The target is a gene transfer agent family protein from Acuticoccus, or possibly one domain of it: MKHFFGDGEYEFALTLSLIEEIERQTDLGLPSLARSLLADSWRARDVKTILRLSLVGGGLDPERATSIIEAYMLPTGLTKCALIALVTLSDLMGAVDDDDTEEVPA

The starting binder is a 115-residue nanobody, numbered sequentially rather than by an antibody scheme: QVQLVESGGGLVQAGGSLRLSCAASGFTISGALMYWYRQAPGKEREWVAAILARNGVTEYADSVKGRFTISRDNAKNTVYLQMNSLKPEDTAVYYCYVFRGGRYWGQGTQVTVSA

Backbone model:
């Protein structure tokens, strides 16, 4: 999913290997990270890790992703960054299957 | 059971305003990330805005930033989309969306912006 971030619009996306790297670096599972973001009880370093690796998954090389996050995370605001992280995790989880549990028009 | 019901769509001239509502039932929006999406004829559904209802923080697609405002009223369990400075390219069906143990879409509300 694309978001304006800092100086431009960037793709925020994750592969399975990048999800595993997030879990390794944060020592938390994806559902636990998503719950912490929903509850507004997150650590800034976890938000940073999610966003940086999401930029890599969106096509940035790792050094560029690090530079973008270090330059713009604070000017953007930590709560907004936490929202972008939560949207990225939720979009990934929501992209798995069509939902047939209820009547849906989509 | 989770349900989302949109309302407030209609026909409006370019430059005009509309306010959409999404009434939620079966869950409390204050624990959720709530979204608006839209789908124009012949196009894929696209994200418009999101709000974390707990603290009111918002994010917008670039195409609507500055013109649209997502908000909520936790007491009414309702999310809103205020659409100002409407353009013909905003013509679409607008959907409320939440993920809670499954994906839930509202029925959609048609917004038509005439030149």
């Amino acid at each position: 999913m694309k978001h304006f971030f800092g100086d431009g619009e960037y793709e925020f996306a994750l592969t399975l290997s990048l999800i595993e790297e997030i879990e390794r670096q944060t020592d938390l599972g994806l559902p636990s990270l998503a719950r912490s973001l929903l509850a507004d009880s997150w650590r800034a370093r976890d938000v940073k890790t999610i966003l940086r690796l999401s930029l890599v998954g969106g096509g940035l090389d790792p050094e560029r992703a690090t530079s973008i996050i270090e330059a713009y995370m604070l000017p953007t605001g930590l709560t907004k960054c936490a929202l972008i992280a939560l949207v990225t995790l939720s979009d990934l989880m929501g992209a798995v299957d069509d939902d047939d549990t209820e009547e849906v028009p989509a | 059971q989770v349900q989302l019901v949109e309302s407030g769509g209609g026909l409006v001239q370019a430059g005009g305003s509309l306010r959409l509502s999404c009434a939620a039932s079966g869950f409390t929006i204050s624990g959720a990330l709530m979204y608006w999406y839209r789908q124009a004829p012949g196009k894929e559904r696209e994200w418009v805005a999101a709000i974390l209802a707990r603290n009111g923080v918002t994010e917008y697609a670039d195409s609507v930033k500055g013109r649209f405002t997502i908000s909520r009223d936790n007491a009414k369990n309702t999310v809103y989309l205020q659409m100002n400075s409407l353009k013909p390219e905003d013509t679409a069906v607008y959907y409320c969306y939440v993920f809670r143990g499954g994906r839930y879409w509202g029925q959609g509300t048609q917004v038509t912006v005439s030149a």

The site centers on a helical stretch of the target from Thr79 to Gly94, flanked by Leu38 to Asp40, the N-terminal strand and an acidic tail. The binder's CDR1 starts against target Val87, CDR2 spans target Leu38, Lys80 and Leu83, and CDR3 lies near target Gly94. Framework Trp47 rests on target Met1 and His3. All structures here are modeled, and every verdict on binding is a prediction drawn from them, not a measurement.

The first trial, Gly102Arg in CDR3, gives a predicted gain. Glycine makes no lasting contact, whereas arginine reaches the target's Glu102. A long, positive side chain plausibly suits this acidic tail. Arg102 is carried forward.

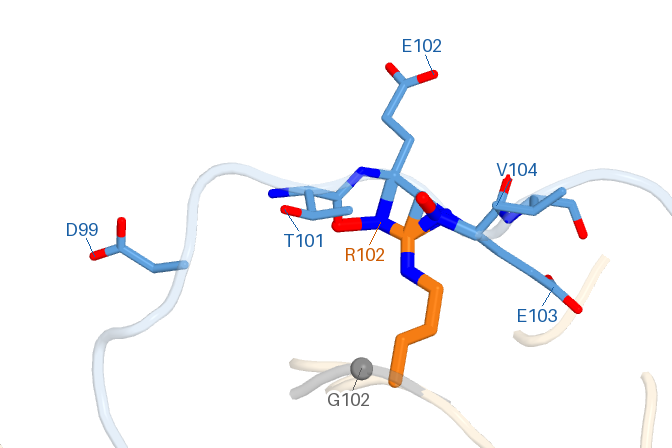
Gly102Arg near target Asp99 and Thr101 to Val104, with the old side chain gray, the new one orange and target residues blue. These views use one predicted model apiece and draw its polar contacts as dashes; the description keeps to bonds found in a majority of the models.

Next door, Arg103Asn causes a large predicted loss against the best design so far. Arginine lies against target Gly94 and Asp98 and hydrogen-bonds to the Asp98 backbone. Asparagine keeps only the Gly94 contact, probably lacking the reach and charge to engage the tail.

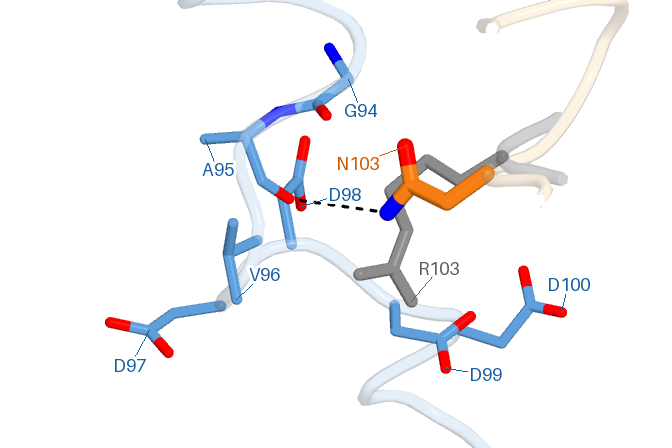
Arg103Asn with target residues Gly94 to Asp100.

With Val57Tyr in CDR2, predicted affinity falls sharply. Valine nestles against target Thr79, Lys80 and Leu83, while the tyrosine variant cannot be placed on the target reliably. The ring may be too bulky for a spot so close to the helix.

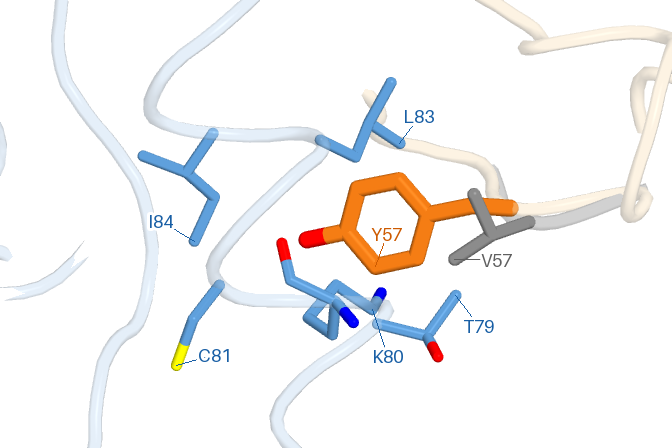
Val57Tyr laid onto the earlier design's pose, beside target Thr79, Lys80, Leu83 and Ile84.

Asn55Asp, also in CDR2, comes out far behind in the prediction. Asparagine only grazes target Asp40 and Thr79, yet this similarly shaped replacement leaves the binding mode uncertain. A likely cause is the negative charge it brings close to Asp40.

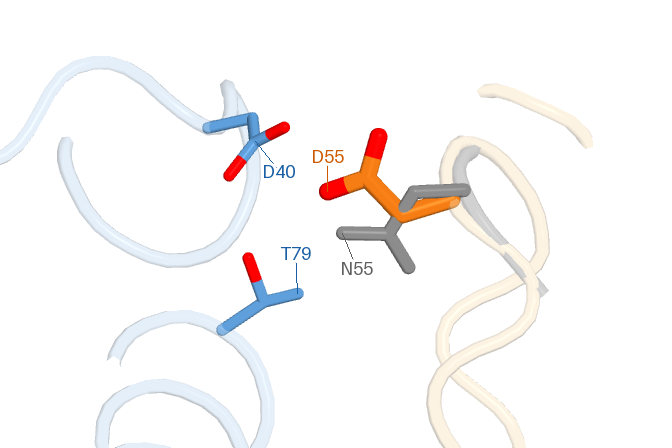
Asn55Asp laid onto the earlier design's pose, beside target Asp40 and Thr79.

The CDR2 charge reversal Glu59Lys brings a steep predicted loss. In the best design so far, glutamate touches and hydrogen-bonds to target His3; with lysine, no dependable complex emerges. Glu59 pairs with target Lys80 in the starting model, so lysine may meet repulsion there.

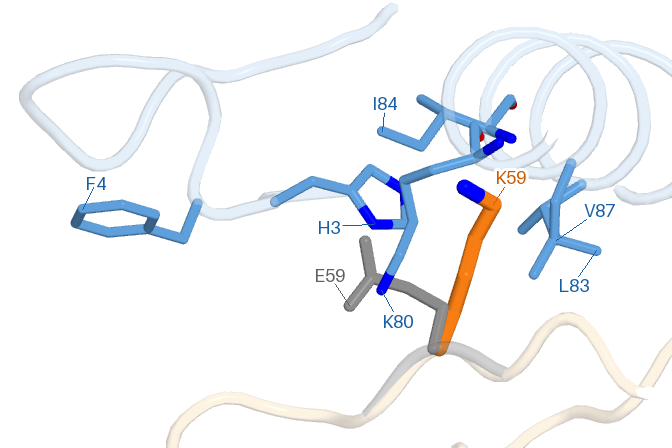
Glu59Lys laid onto the earlier design's pose, among target His3, Phe4, Lys80, Leu83, Ile84 and Val87.

Back in CDR3, Arg102Asn lowers predicted affinity greatly. The contact with target Glu102 disappears, and asparagine finds no stable partner. Elsewhere, binder Leu52 picks up target Leu86 while binder Glu59 slips off target His3. A short, neutral side chain seems unable to hold the tail.

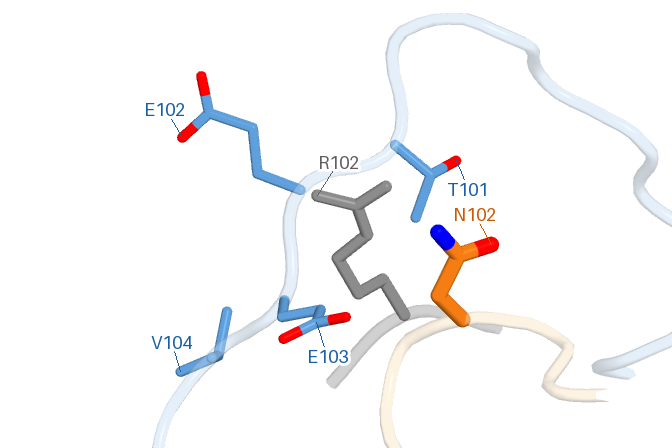
Arg102Asn with target Thr101, Glu102, Glu103 and Val104.

The trial of Arg54Met in CDR2 ends in a large predicted loss. Arginine hydrogen-bonds to the backbone of target Leu38 and leans on target Ala39, and the methionine variant has no trustworthy placement. Methionine keeps much of the length but cannot donate that bond, and it removes a positive charge near target Asp40.

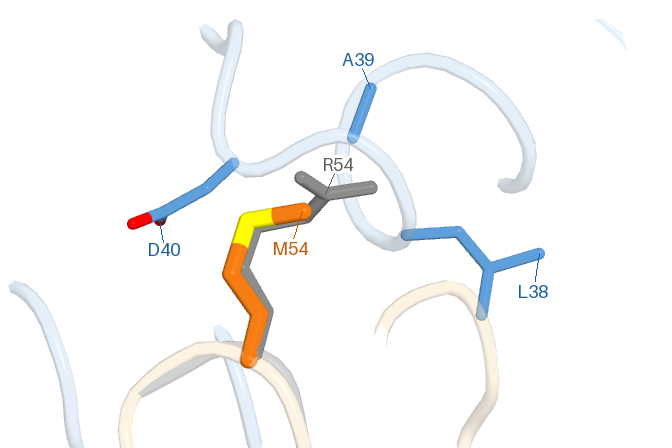
Arg54Met laid onto the earlier design's pose, beside target Leu38, Ala39 and Asp40.

In CDR1, Leu33Phe falls far behind in the prediction. Leucine fits against target Leu86 and Val87, but with phenylalanine the model settles on no convincing arrangement. Both are hydrophobic, which suggests that the larger, rigid ring is the wrong shape for this patch.

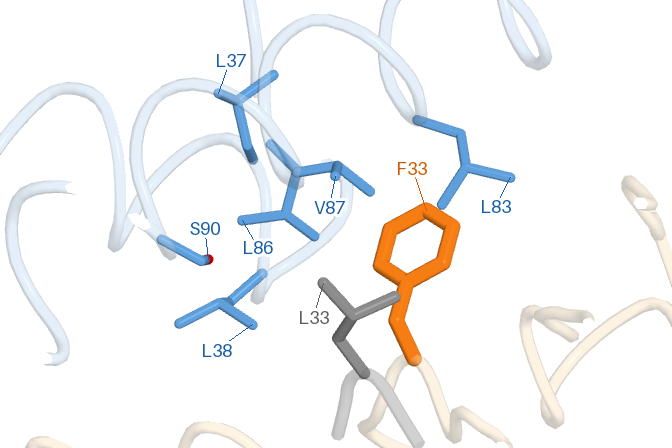
Leu33Phe among target Leu37, Leu38, Leu83, Leu86, Val87 and Ser90.

Arg102Thr gives a predicted loss, though a milder one than asparagine at this position. Threonine likewise loses target Glu102, and binder Leu52 again gains target Leu86. Arginine now leads glycine, asparagine and threonine, consistent with a need for reach, positive charge or both.

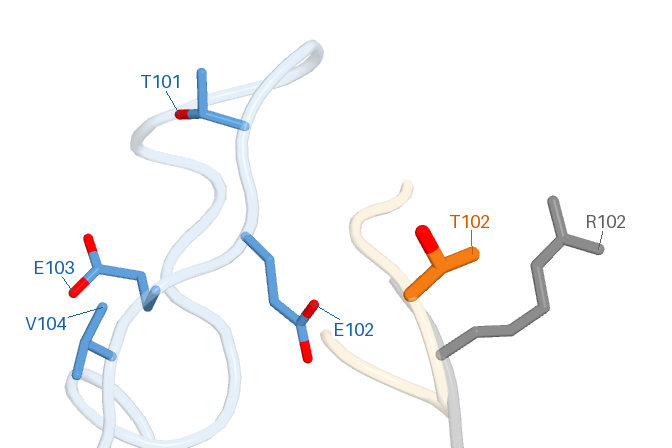
Arg102Thr with target Thr101, Glu102, Glu103 and Val104.

Predicted affinity drops heavily with Arg103Asp. Arginine's contacts with target Gly94 and Asp98, including the backbone hydrogen bond, give way to an unreliably modeled complex. Aspartate is short and negative, so the target's run of aspartates probably repels it.

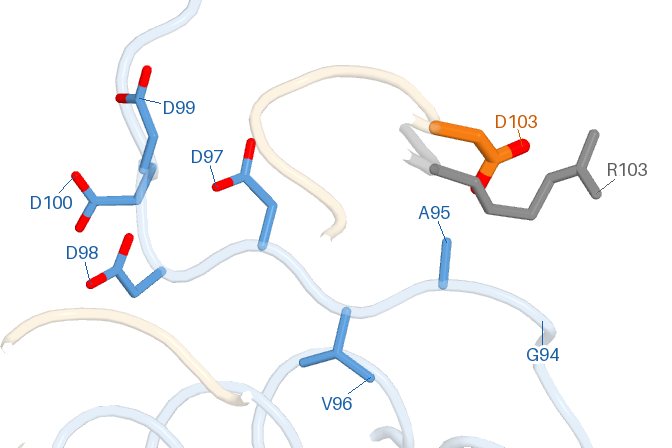
Arg103Asp with target residues Gly94 to Asp100.

The CDR1 mutation Tyr35Met comes out ahead in the prediction. In the best design so far, tyrosine merely brushes target Val87 and Ser90, whereas methionine settles against Val87. Its flexible, nonpolar chain may follow the helix surface better than a ring does. Although binder Glu59 loses some contact with target His3, Met35 joins Arg102 and is carried forward.

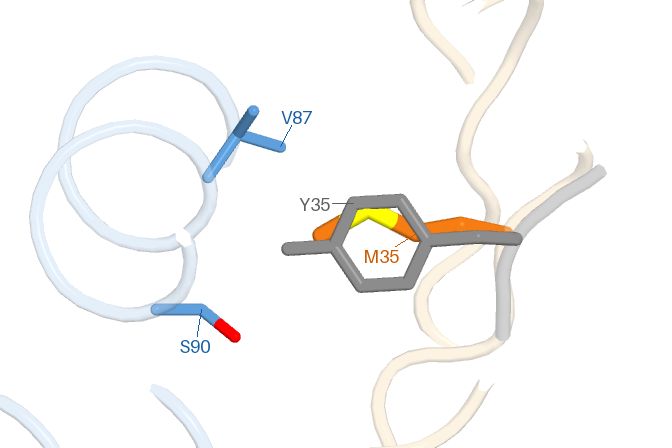
Tyr35Met beside target Val87 and Ser90.

From this new baseline, Met35Asn produces a predicted loss. Asparagine gives up methionine's contact with target Val87 and makes no steady one of its own. A short, polar side chain appears poorly matched to that hydrophobic neighbor.

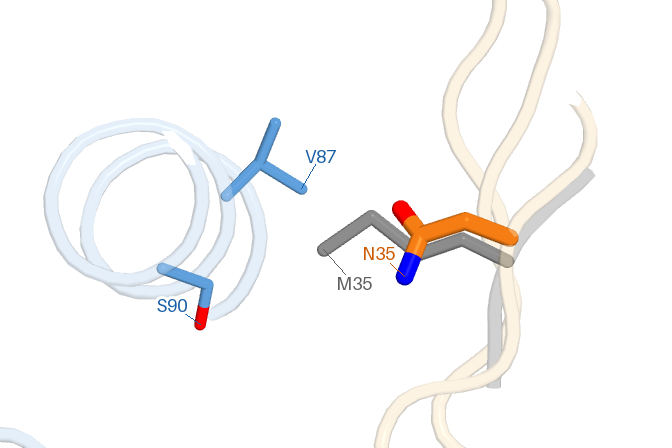
Met35Asn beside target Val87 and Ser90.

Leu52Phe in CDR2 sends predicted affinity far down. Phenylalanine touches target Leu38 just as leucine does, and binder Tyr37 gains a hydrogen bond to target Asp91. However, binder Arg54 loses target Ala39, and binder Asn55 loses the hydrogen bond it makes by this stage to target Asp40. The ring may nudge the rest of the loop out of place.

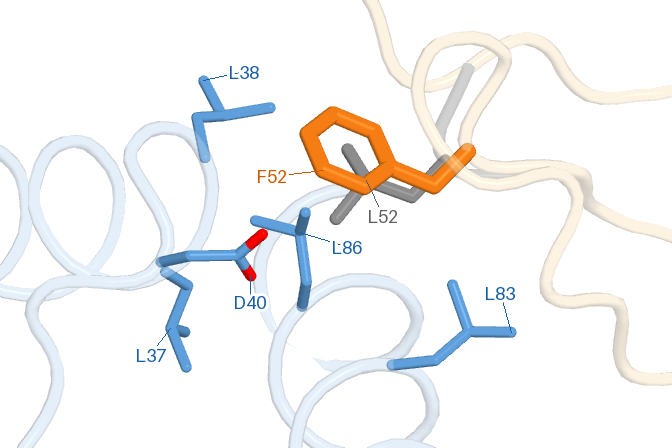
Leu52Phe among target Leu37, Leu38, Asp40, Leu83 and Leu86.

Leu52Asn also comes out behind in the prediction, by less than phenylalanine. It trades nonpolar contact with target Leu38 for a hydrogen bond to that residue's backbone. Binder Tyr37 gains a hydrogen bond to target Asp91, binder Arg54 a salt bridge to target Asp40, and binder Arg103 a backbone hydrogen bond with target Asp97. These additions do not explain a loss; perhaps leucine's hydrophobic fit is worth more than all of them.

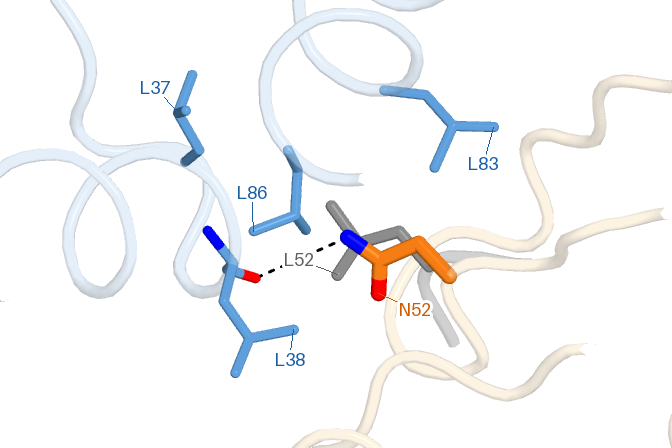
Leu52Asn among target Leu37, Leu38, Leu83 and Leu86.

Arg103Glu leads to a large predicted loss. Here arginine lies along target Gly94, Ala95 and Asp98, hydrogen-bonding to the Gly94 backbone and forming a salt bridge with Asp98. Glutamate still touches Gly94 but puts like charges together at Asp98. Since neutral asparagine also fares badly, losing arginine's own interactions probably matters alongside any repulsion.

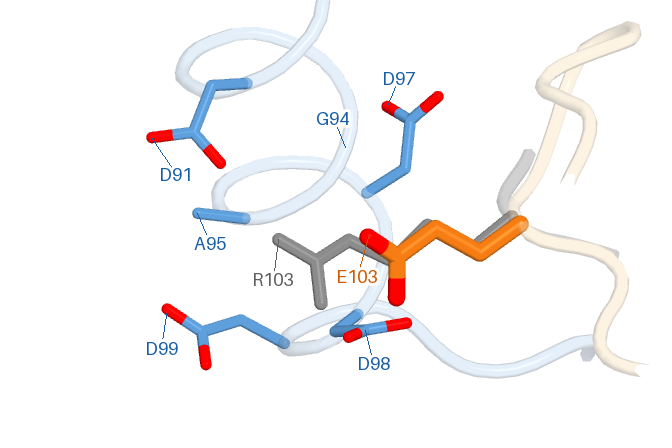
Arg103Glu with target Asp91, Gly94, Ala95 and Asp97 to Asp99.

Tyr97Gln in CDR3 delivers a large predicted gain. Tyrosine only skims target Ser90 and Gly94, and glutamine has no persistent target contact, so direct contacts do not account for the result. Elsewhere, binder Arg103 gains a salt bridge with target Asp91, while binder Glu59 loses its hydrogen bond to target His3. Removing the ring may let CDR3 settle differently against the helix. Gln97 is kept.

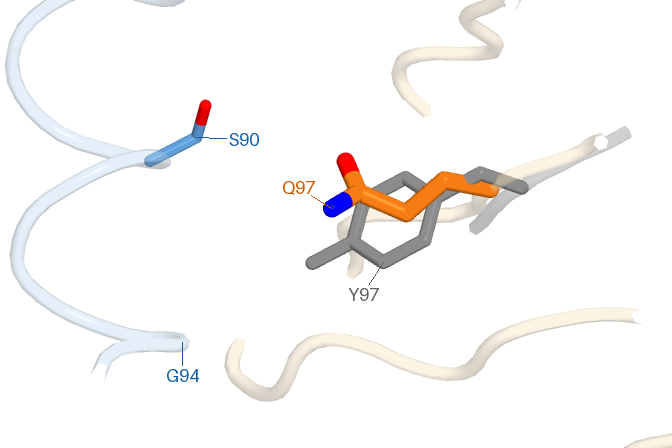
Tyr97Gln beside target Ser90 and Gly94.

The best design overall combines Tyr35Met, Tyr97Gln and Gly102Arg. It has a confidently modeled interface and comes out far ahead of the start in predicted affinity: QVQLVESGGGLVQAGGSLRLSCAASGFTISGALMMWYRQAPGKEREWVAAILARNGVTEYADSVKGRFTISRDNAKNTVYLQMNSLKPEDTAVYYCQVFRGRRYWGQGTQVTVSA

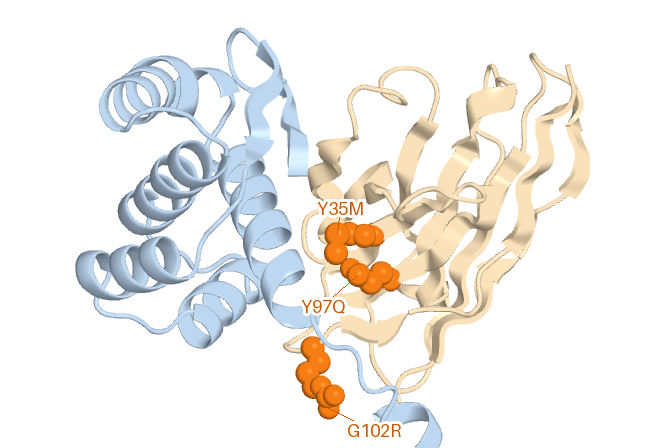
The whole final complex, with the target pale blue, the binder pale orange and side chains that differ from the start as orange spheres.

For this target, the predictions favor a closely fitted hydrophobic center. Binder Leu33 and Met35 cover target Val87, Leu52 meets target Leu38, and Val57 lies against target Thr79 and Leu83. Binder Phe99, never varied, spreads across target Ala34, Leu38, Leu86, Ser90 and Met93 in the final model, and the equally untested Trp47 covers target Met1 and His3.

Around that center, they favor matched polar partners. In CDR2, that means Arg54 for the backbone of target Leu38, neutral Asn55 for target Asp40, and acidic Glu59 for target Lys80. In CDR3, it means long, positive side chains at 102 and 103, which finally pair with target Asp100 and Asp91 respectively. Their partners shift between models, so facing the acidic region may matter more than any particular pairing.

The predictions disfavor the aromatic rings tried at binder positions 33, 52 and 57, and prefer methionine at 35 and glutamine at 97 to tyrosine. Also worth avoiding are asparagine in the hydrophobic spots at 35 and 52, methionine at 54, negative charge at 55 or 103, lysine at 59, and short, neutral side chains at 102 or 103.